The target is a DUF7674 domain-containing protein from Sphingobacterium: MMNIKQAQEIIVSVIPSVQTEILRPENVGNPLTIIRILTAYIEKMIAQACEDELGKALHLMEYMHEKGEWRLQNAVENIFVFSLDSILNACPESRRGQVTGKIPIGIYTAYVNQIYRSGS

The starting nanobody, numbered sequentially rather than by an antibody scheme: EVQLQASGGGLVQAGGSLRLSCAASGRTDSSDIYAWFRQAPGKEREFVTAIVTIIDLTSYTDSVKGRFTISRDNAKNTVYLEMNSLKPEDTAVYYCATKTDLSLSNIEVESSYDYWGQGTQVTVSS

The predicted pose of the binder on its target:
């Protein structure tokens, strides 16, 4: 199981540009703030149409969802997955299908499950 | 327990190419980081390259960057090392290894690797 410190190392290795923010003392060891930072990065990559960087960040979110300790998995689902509907609706209609298609299967499954639970 | 079998070594002329294979078997579900190390005659075993297989994150020692490529076949639990533009100084026994610890800070440290293959000989003649 990936702990929070290992997740921070992997995030910084894959996305060096968020290193300063990820490693701030108030964020170290905090899965919620770490996933908020990565979620904001994903939103920025969507807005800037940075497709390669977006793909890497989405795969990283999937990796943490699959291998992370329960606190990290919970942060991925309750912060990132919970935000996906809003993120996709903010995306221009012409690009929404392409962005949706980049979402890894484990993340997308969690997203669909949240939609069905919130229905009624 | 993970078992690793390295293969694909041989004799090749300088400038030639080889592809090494590392087939993994056993309890591979906890083995996310695979590496190749090499040991030339009379030298210490040294790091060559590694891959974090799920996210396709790769690392290369400087002397092989641009010439070697590590990759994975998802269907066969096999990691490959594609070696191009081979030089006599690439002559070594090549070992594949895997570690269960997900730390990247020790990815080049051979003692951090839990399971090792029996190496395959690569000989590059001038």
């Amino acid at each position: 199981m990936m702990n929070i410190k290992q997740a921070q190392e992997i995030i910084v290795s894959v996305i060096p540009s968020v290193q300063t923010e990820i490693l701030r003392p108030e964020n170290v060891g905090n899965p919620l703030t770490i996933i908020r930072i990565l979620t904001a990065y994903i939103e920025k990559m969507i807005a800037q149409a940075c497709e390669d960087e977006l793909g890497k960040a989405l795969h990283l979110m999937e990796y943490m969802h699959e291998k992370g300790e329960w606190r990290l998995q919970n942060a991925v689902e309750n912060i990132f997955v919970f935000s996906l509907d809003s993120i996709l609706n903010a995306c221009p209609e012409s690009r929404r299908g392409q962005v949706t298609g980049k979402i890894p299967i484990g993340i997308y499954t969690a997203y669909v499950n949240q939609i069905y639970r919130s229905g009624s | 327990e993970v078992q690793l079998q390295a293969s694909g070594g041989g004799l090749v002329q300088a400038g030639g190419s080889l592809r090494l294979s590392c087939a993994a078997s056993g309890r591979t579900d906890s083995s996310d980081i695979y590496a190749w190390f090499r040991q030339a005659p009379g030298k210490e075993r040294e790091f060559v390259t590694a891959i974090v297989t799920i996210i396709d994150l790769t690392s290369y020692t400087d002397s092989v960057k641009g010439r070697f490529t590590i990759s994975r076949d998802n269907a066969k639990n096999t990691v490959y090392l594609e070696m191009n533009s081979l030089k006599p100084e690439d002559t070594a026994v090549y070992y594949c290894a895997t570690k269960t610890d997900l730390s990247l800070s020790n990815i080049e440290v051979e003692s951090s690797y839990d399971y090792w293959g029996q190496g395959t000989q690569v000989t590059v003649s001038s």

All structures and effects described here are computed predictions, and no binding has been measured.

## Mutant 1: S103I

The starting nanobody is our working design, and it has no reliable placement on the target, so its CDR3 residue S103 has no assignable partners. What happens when S103I trades this small polar side chain for a branched hydrophobic one?

Result: Predicted binding is reduced, and S103 stays. The placement remains uncertain, so no contact explains the loss.

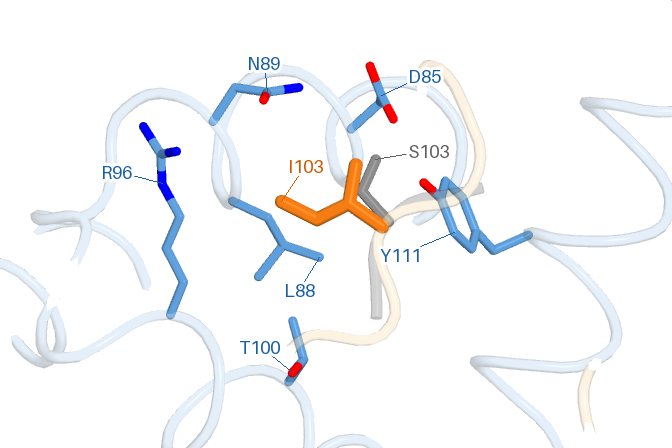
S103I, with the old binder laid onto the new pose, the old side chain gray, the new one orange, and target residues including D85, L88 and N89 blue. Throughout, dashed lines are the polar contacts of just the one model drawn; the text goes by what most predictions agree on, which may be fewer bonds.

## Mutant 2: D32V

Binder residue D32 lies in CDR1, also without known partners. How does the design respond when D32V exchanges its negative charge for a small hydrophobic group?

Result: The mutant is expected to be a weaker binder and is dropped. Its position on the target is still unresolved.

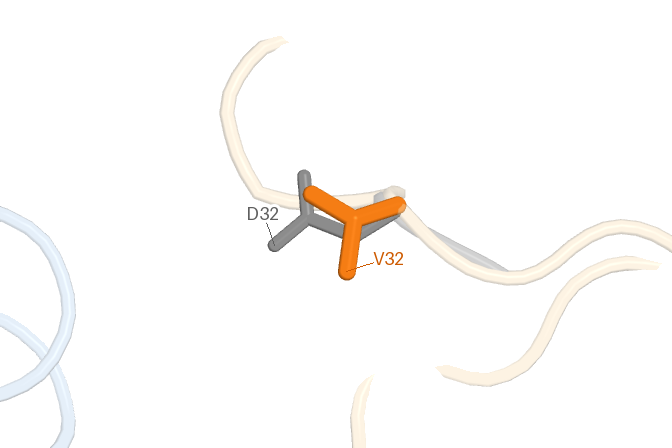
D32V, with the old binder laid onto the new pose and no target residue near enough to draw.

## Mutant 3: S103K

Back in CDR3, what does S103K do by replacing serine with a long, positively charged side chain?

Result: The change is predicted to be harmful and is not kept. There are no trustworthy contacts to read, though isoleucine and lysine together suggest that serine's small size or hydroxyl matters.

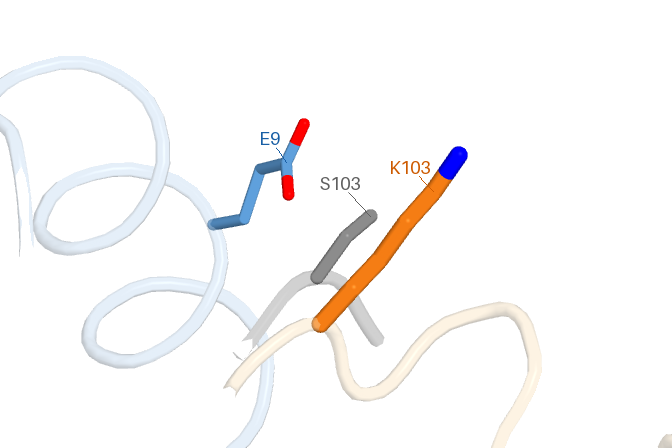
S103K beside target residue E9.

## Mutant 4: D101N

D101N turns an acid in CDR3, its partners undefined, into a neutral amide of nearly the same shape. Does so modest a change register?

Result: It underperforms in silico, so D101 remains. The charge may be useful, but the complex is too uncertain to show how.

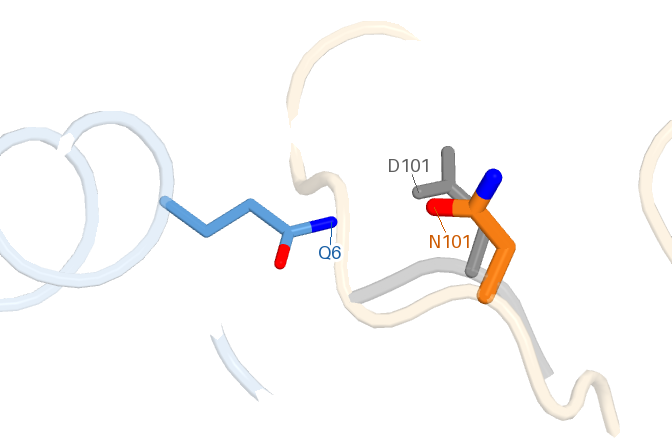
D101N beside target residue Q6.

## Mutant 5: L104F

Binder residue L104, in CDR3, is likewise unplaced. What follows when L104F keeps it hydrophobic but makes it larger and aromatic?

Result: Predicted binding is essentially unchanged, and the working design keeps leucine. The ring does not settle the nanobody onto a site.

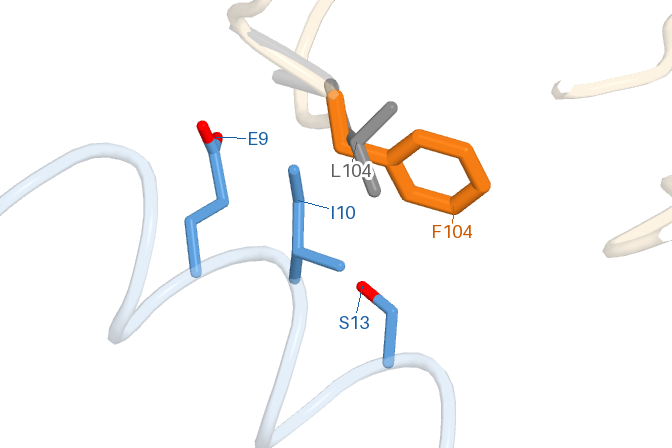
L104F with target residues E9, I10 and S13.

## Mutant 6: L102T

Another CDR3 leucine, L102, has no defined contacts either. What is the effect of making it smaller and more polar with L102T?

Result: This change is expected to reduce affinity and is set aside. Losing hydrophobic surface is a possible cause, although no dependable structure supports the idea.

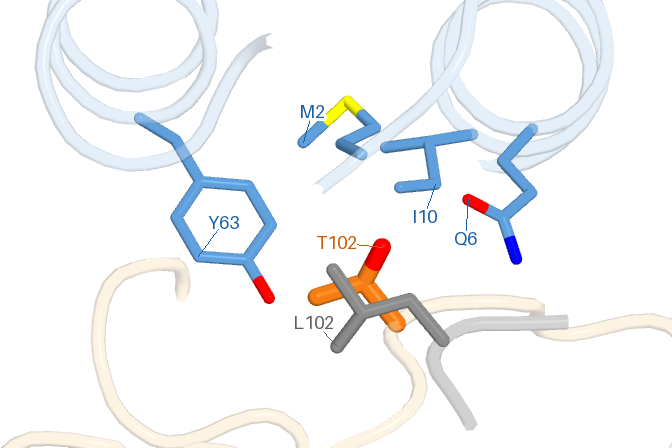
L102T with target residues M2, Q6, I10 and Y63.

## Mutant 7: D32N

D32N removes the charge from the CDR1 aspartate while preserving its size and polarity. Can an amide stand in for the acid?

Result: Predicted binding is reduced, and D32 stays. The pose is still doubtful, but since asparagine is so close in shape, the missing charge is the likelier cause.

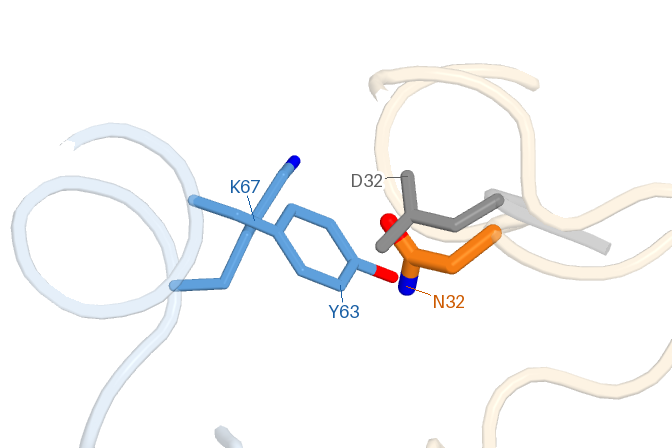
D32N with target residues Y63 and K67.

## Mutant 8: D32F

At the same binder position, how does the large aromatic ring of D32F compare with aspartate?

Result: The mutant underperforms in silico and is discarded, again without a clear placement. Valine, asparagine and phenylalanine differ widely but are all neutral, which suggests a preference for negative charge here.

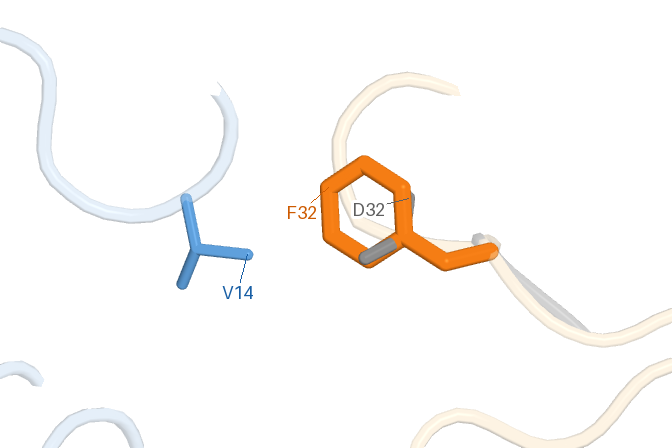
D32F near target residue V14, with the old binder laid onto the new pose.

## Mutant 9: L102F

The working design is still the starting sequence, with no partners established for L102. What happens when L102F puts a flat aromatic ring at this CDR3 position?

Result: Predicted binding is greatly improved, and this mutant becomes the working design. The nanobody now has a well-defined pose, with F102 resting against target residues M1, M2, Q6, Y63 and K67. Methionines, a tyrosine ring and the hydrocarbon stem of a lysine all make good neighbors for an aromatic group. Given that threonine does worse than leucine and phenylalanine much better, a broad hydrophobic face probably anchors the loop.

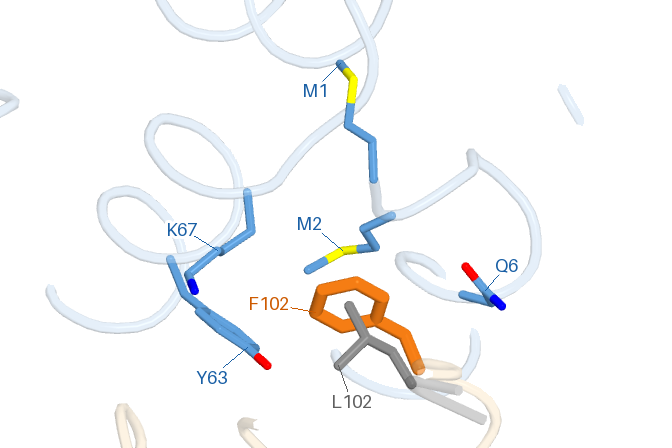
L102F among target residues M1, M2, Q6, Y63 and K67.

## Mutant 10: V52L and S103I

In CDR2, V52 lies against target Y63, while S103 in CDR3 only grazes target Q6 and E9. What comes of adding hydrophobic bulk at both with V52L and S103I?

Result: The mutant is expected to be a much weaker binder, and neither change is kept. The defined pose disappears. Leucine may crowd Y63, or isoleucine may suit its polar neighbors poorly, but this pair cannot tell us which is responsible.

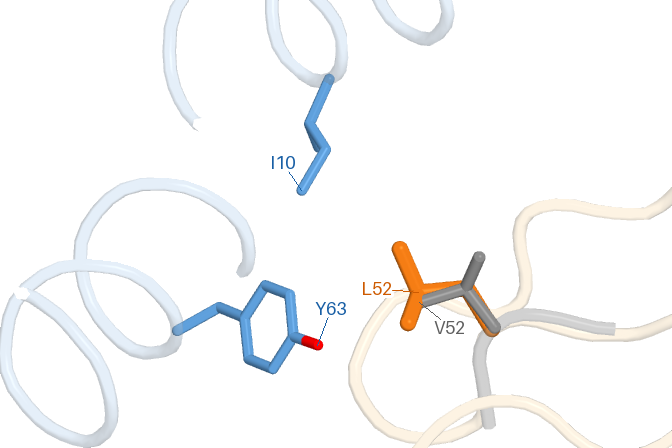
V52L with target residues I10 and Y63.

## Mutant 11: L57H and F102Y

L57 in CDR2 touches target S13, and F102 sits among target M1, M2, Q6, Y63 and K67. How does the design fare when L57H and F102Y give both side chains a hydrogen-bonding group?

Result: The pair outperforms the working design in silico, and both changes are carried forward. H57 forms a hydrogen bond with S13 and lies against both S13 and V14 of the target, while Y102 keeps the same neighbors as phenylalanine. Elsewhere, binder I55 gains contact with target H59 and L60, and binder D101 loses a hydrogen bond to target Q6. A closer fit of CDR2 may explain the gain, but neither change can claim it alone.

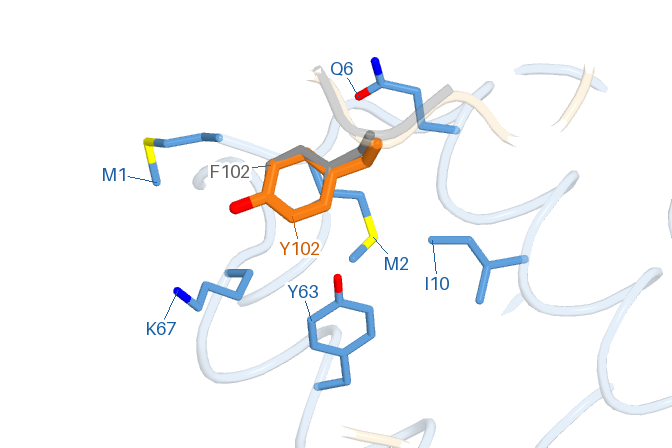
F102Y among target residues M1, M2, Q6, I10, Y63 and K67.

## Mutant 12: N106D

N106 in CDR3 makes no lasting contact with the target. Does it matter if N106D gives it a negative charge?

Result: The change is predicted to be harmless but brings no clear gain, so N106 stays. Aspartate finds no steady partner either, which probably accounts for the indifference.

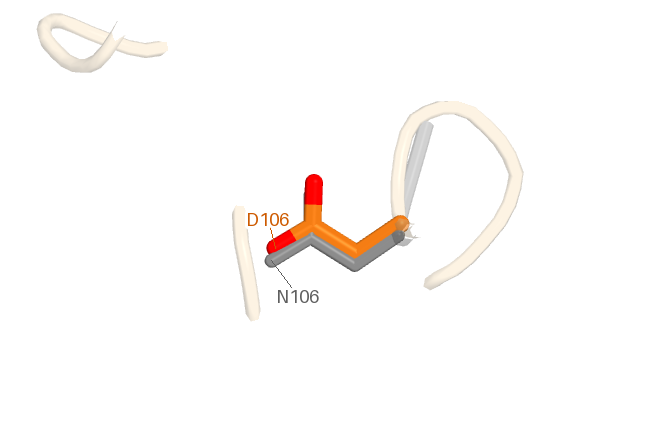
N106D, with no target residue close enough to draw.

## Mutant 13: I54K

I54 in CDR2 leans on target Y63. What happens when I54K replaces this hydrophobic residue with a flexible, positively charged one?

Result: The change is expected to enhance affinity and joins the working design. K54 still lies against Y63 and adds a salt bridge to target E66. Lysine's hydrocarbon stem can plausibly do the work of isoleucine while its charged tip reaches the acid. It also comes near the like charge of target K67, a cost that the salt bridge appears to outweigh.

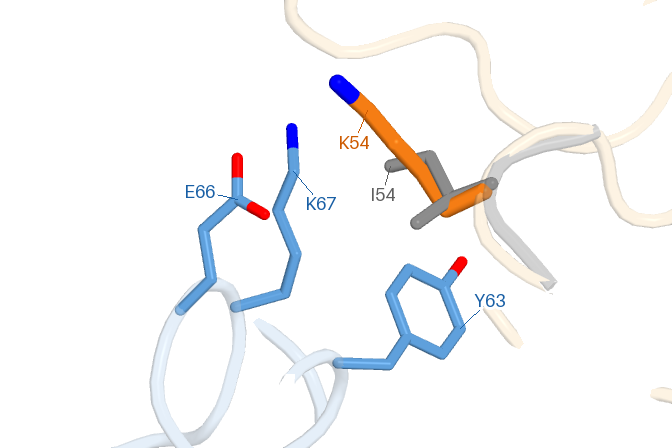
I54K with target residues Y63, E66 and K67.

## Mutant 14: L104A

Binder L104 contacts target I10 and makes a backbone hydrogen bond with target E9. What does trimming its side chain to a methyl group with L104A do?

Result: Predicted binding is sharply reduced, and leucine is retained. A104 touches E9 and I10, but the backbone hydrogen bond is gone. Alanine has the same backbone groups, so the larger side chain probably both covers I10 and holds the loop in position. A need for bulk also fits the neutral outcome of L104F, though that comes from a design with no settled pose.

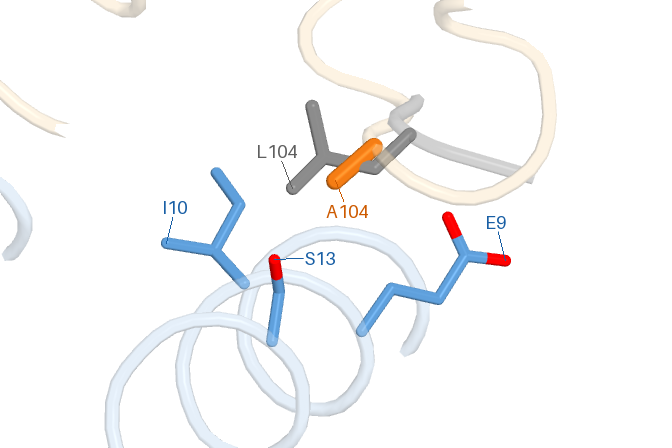
L104A with target residues E9, I10 and S13.

## Mutant 15: N106D with K54 present

Binder N106 still has no steady partner on the target. Does N106D behave differently now that the working design carries K54?

Result: Predicted binding is again about the same, and the change is left out. D106 forms no persistent contact, so the choice between amide and acid seems unimportant in either background.

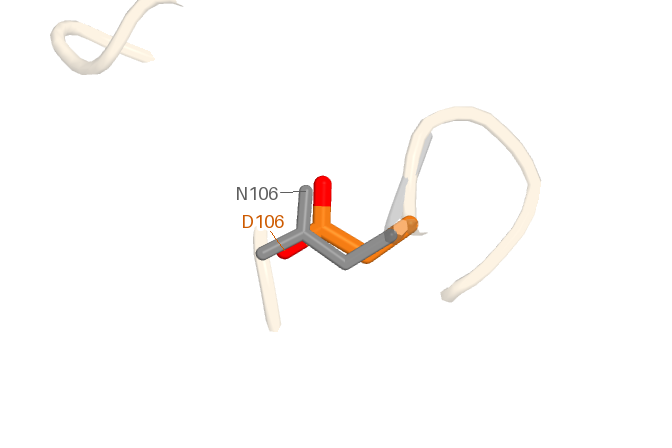
N106D, with no target residue within drawing range.

## Mutant 16: H57L and S105G

Binder H57 hydrogen-bonds to target S13 and rests against S13 and V14, while S105 in CDR3 holds target E9 through backbone and side-chain hydrogen bonds. What follows when H57L restores the original leucine and S105G removes the serine side chain?

Result: This mutant is expected to be a weaker binder, so H57 and S105 stay. L57 touches only S13, with no hydrogen bond, and G105 merely brushes E9. Binder I55 loses contact with target H59 and L60, while binder D101 regains its bond to target Q6 and K54 moves away from target K67.

The shifts at I55 and D101 reverse those of mutant 11, suggesting that they follow the residue at position 57. The predicted loss itself could come from either change or both.

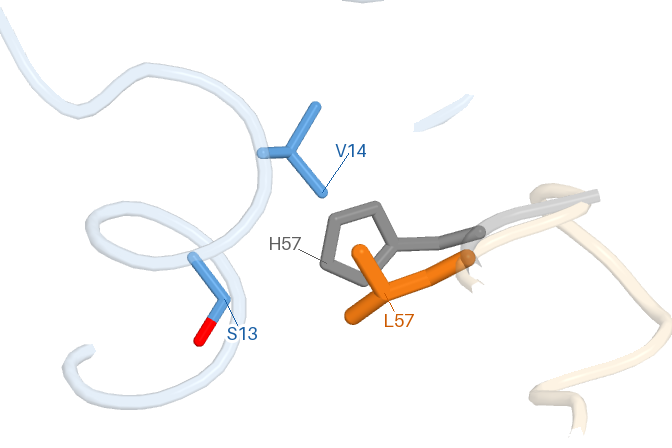
H57L with target residues S13 and V14.

## Mutant 17: S103I with Y102 present

In the working design, S103 now forms a hydrogen bond with target E9. What does S103I do on its own in this setting?

Result: The change is predicted to be very harmful and is rejected. I103 makes only glancing contact with target Q6 and E9, and the neighboring L104 loses its backbone hydrogen bond to E9. Binder K54 is no longer close to target K67, but any relief is evidently too small. Replacing the hydroxyl with a bulky branch probably disturbs the loop's hold on E9, in keeping with the poorer showing of every mutant that replaces this serine.

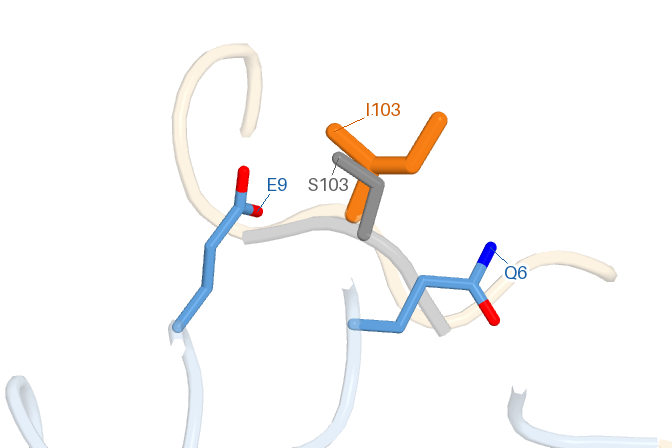
S103I with target residues Q6 and E9.

## What this target wants from a binder

The best design is mutant 13, which carries I54K, L57H and L102Y relative to the start and is expected to be a far stronger binder: EVQLQASGGGLVQAGGSLRLSCAASGRTDSSDIYAWFRQAPGKEREFVTAIVTKIDHTSYTDSVKGRFTISRDNAKNTVYLEMNSLKPEDTAVYYCATKTDYSLSNIEVESSYDYWGQGTQVTVSS

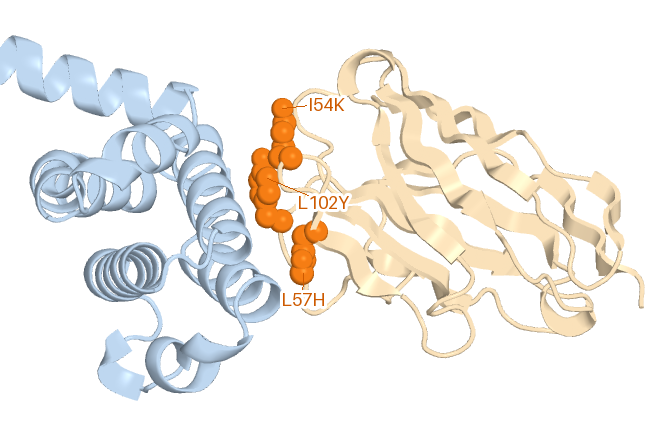
The whole final complex, with the target pale blue, the binder pale orange and the side chains that differ from the start as orange spheres.

Above all, the predictions favor an aromatic ring at binder position 102, set among target M1, M2, Q6, Y63 and K67. Phenylalanine is enough to establish a defined pose, and tyrosine occupies the same site. Next to it, they favor small hydroxyl side chains at 103 and 105 to hydrogen-bond with target E9, flanking a bulky hydrophobic residue at 104 that covers target I10.

In CDR2, the modelled interface places V52, K54 and I55 against target Y63, with I55 also reaching H59 and L60. Position 54 benefits from a long, positive side chain that pairs with target E66. Histidine at 57 suits target S13 and V14, although the evidence for positions 52, 57 and 105 comes only from paired changes. In CDR1, D29 makes a backbone hydrogen bond with target K67, while D32 forms a salt bridge to K67 and a hydrogen bond to Y63, which may explain the preference for an acid at 32.

The predictions argue against neutralizing D32, shrinking 102 or 104, or putting a large side chain at 103. Neutralizing D101 is also disfavored in the starting design, for reasons the contacts leave unclear, while position 106 accepts asparagine or aspartate about equally.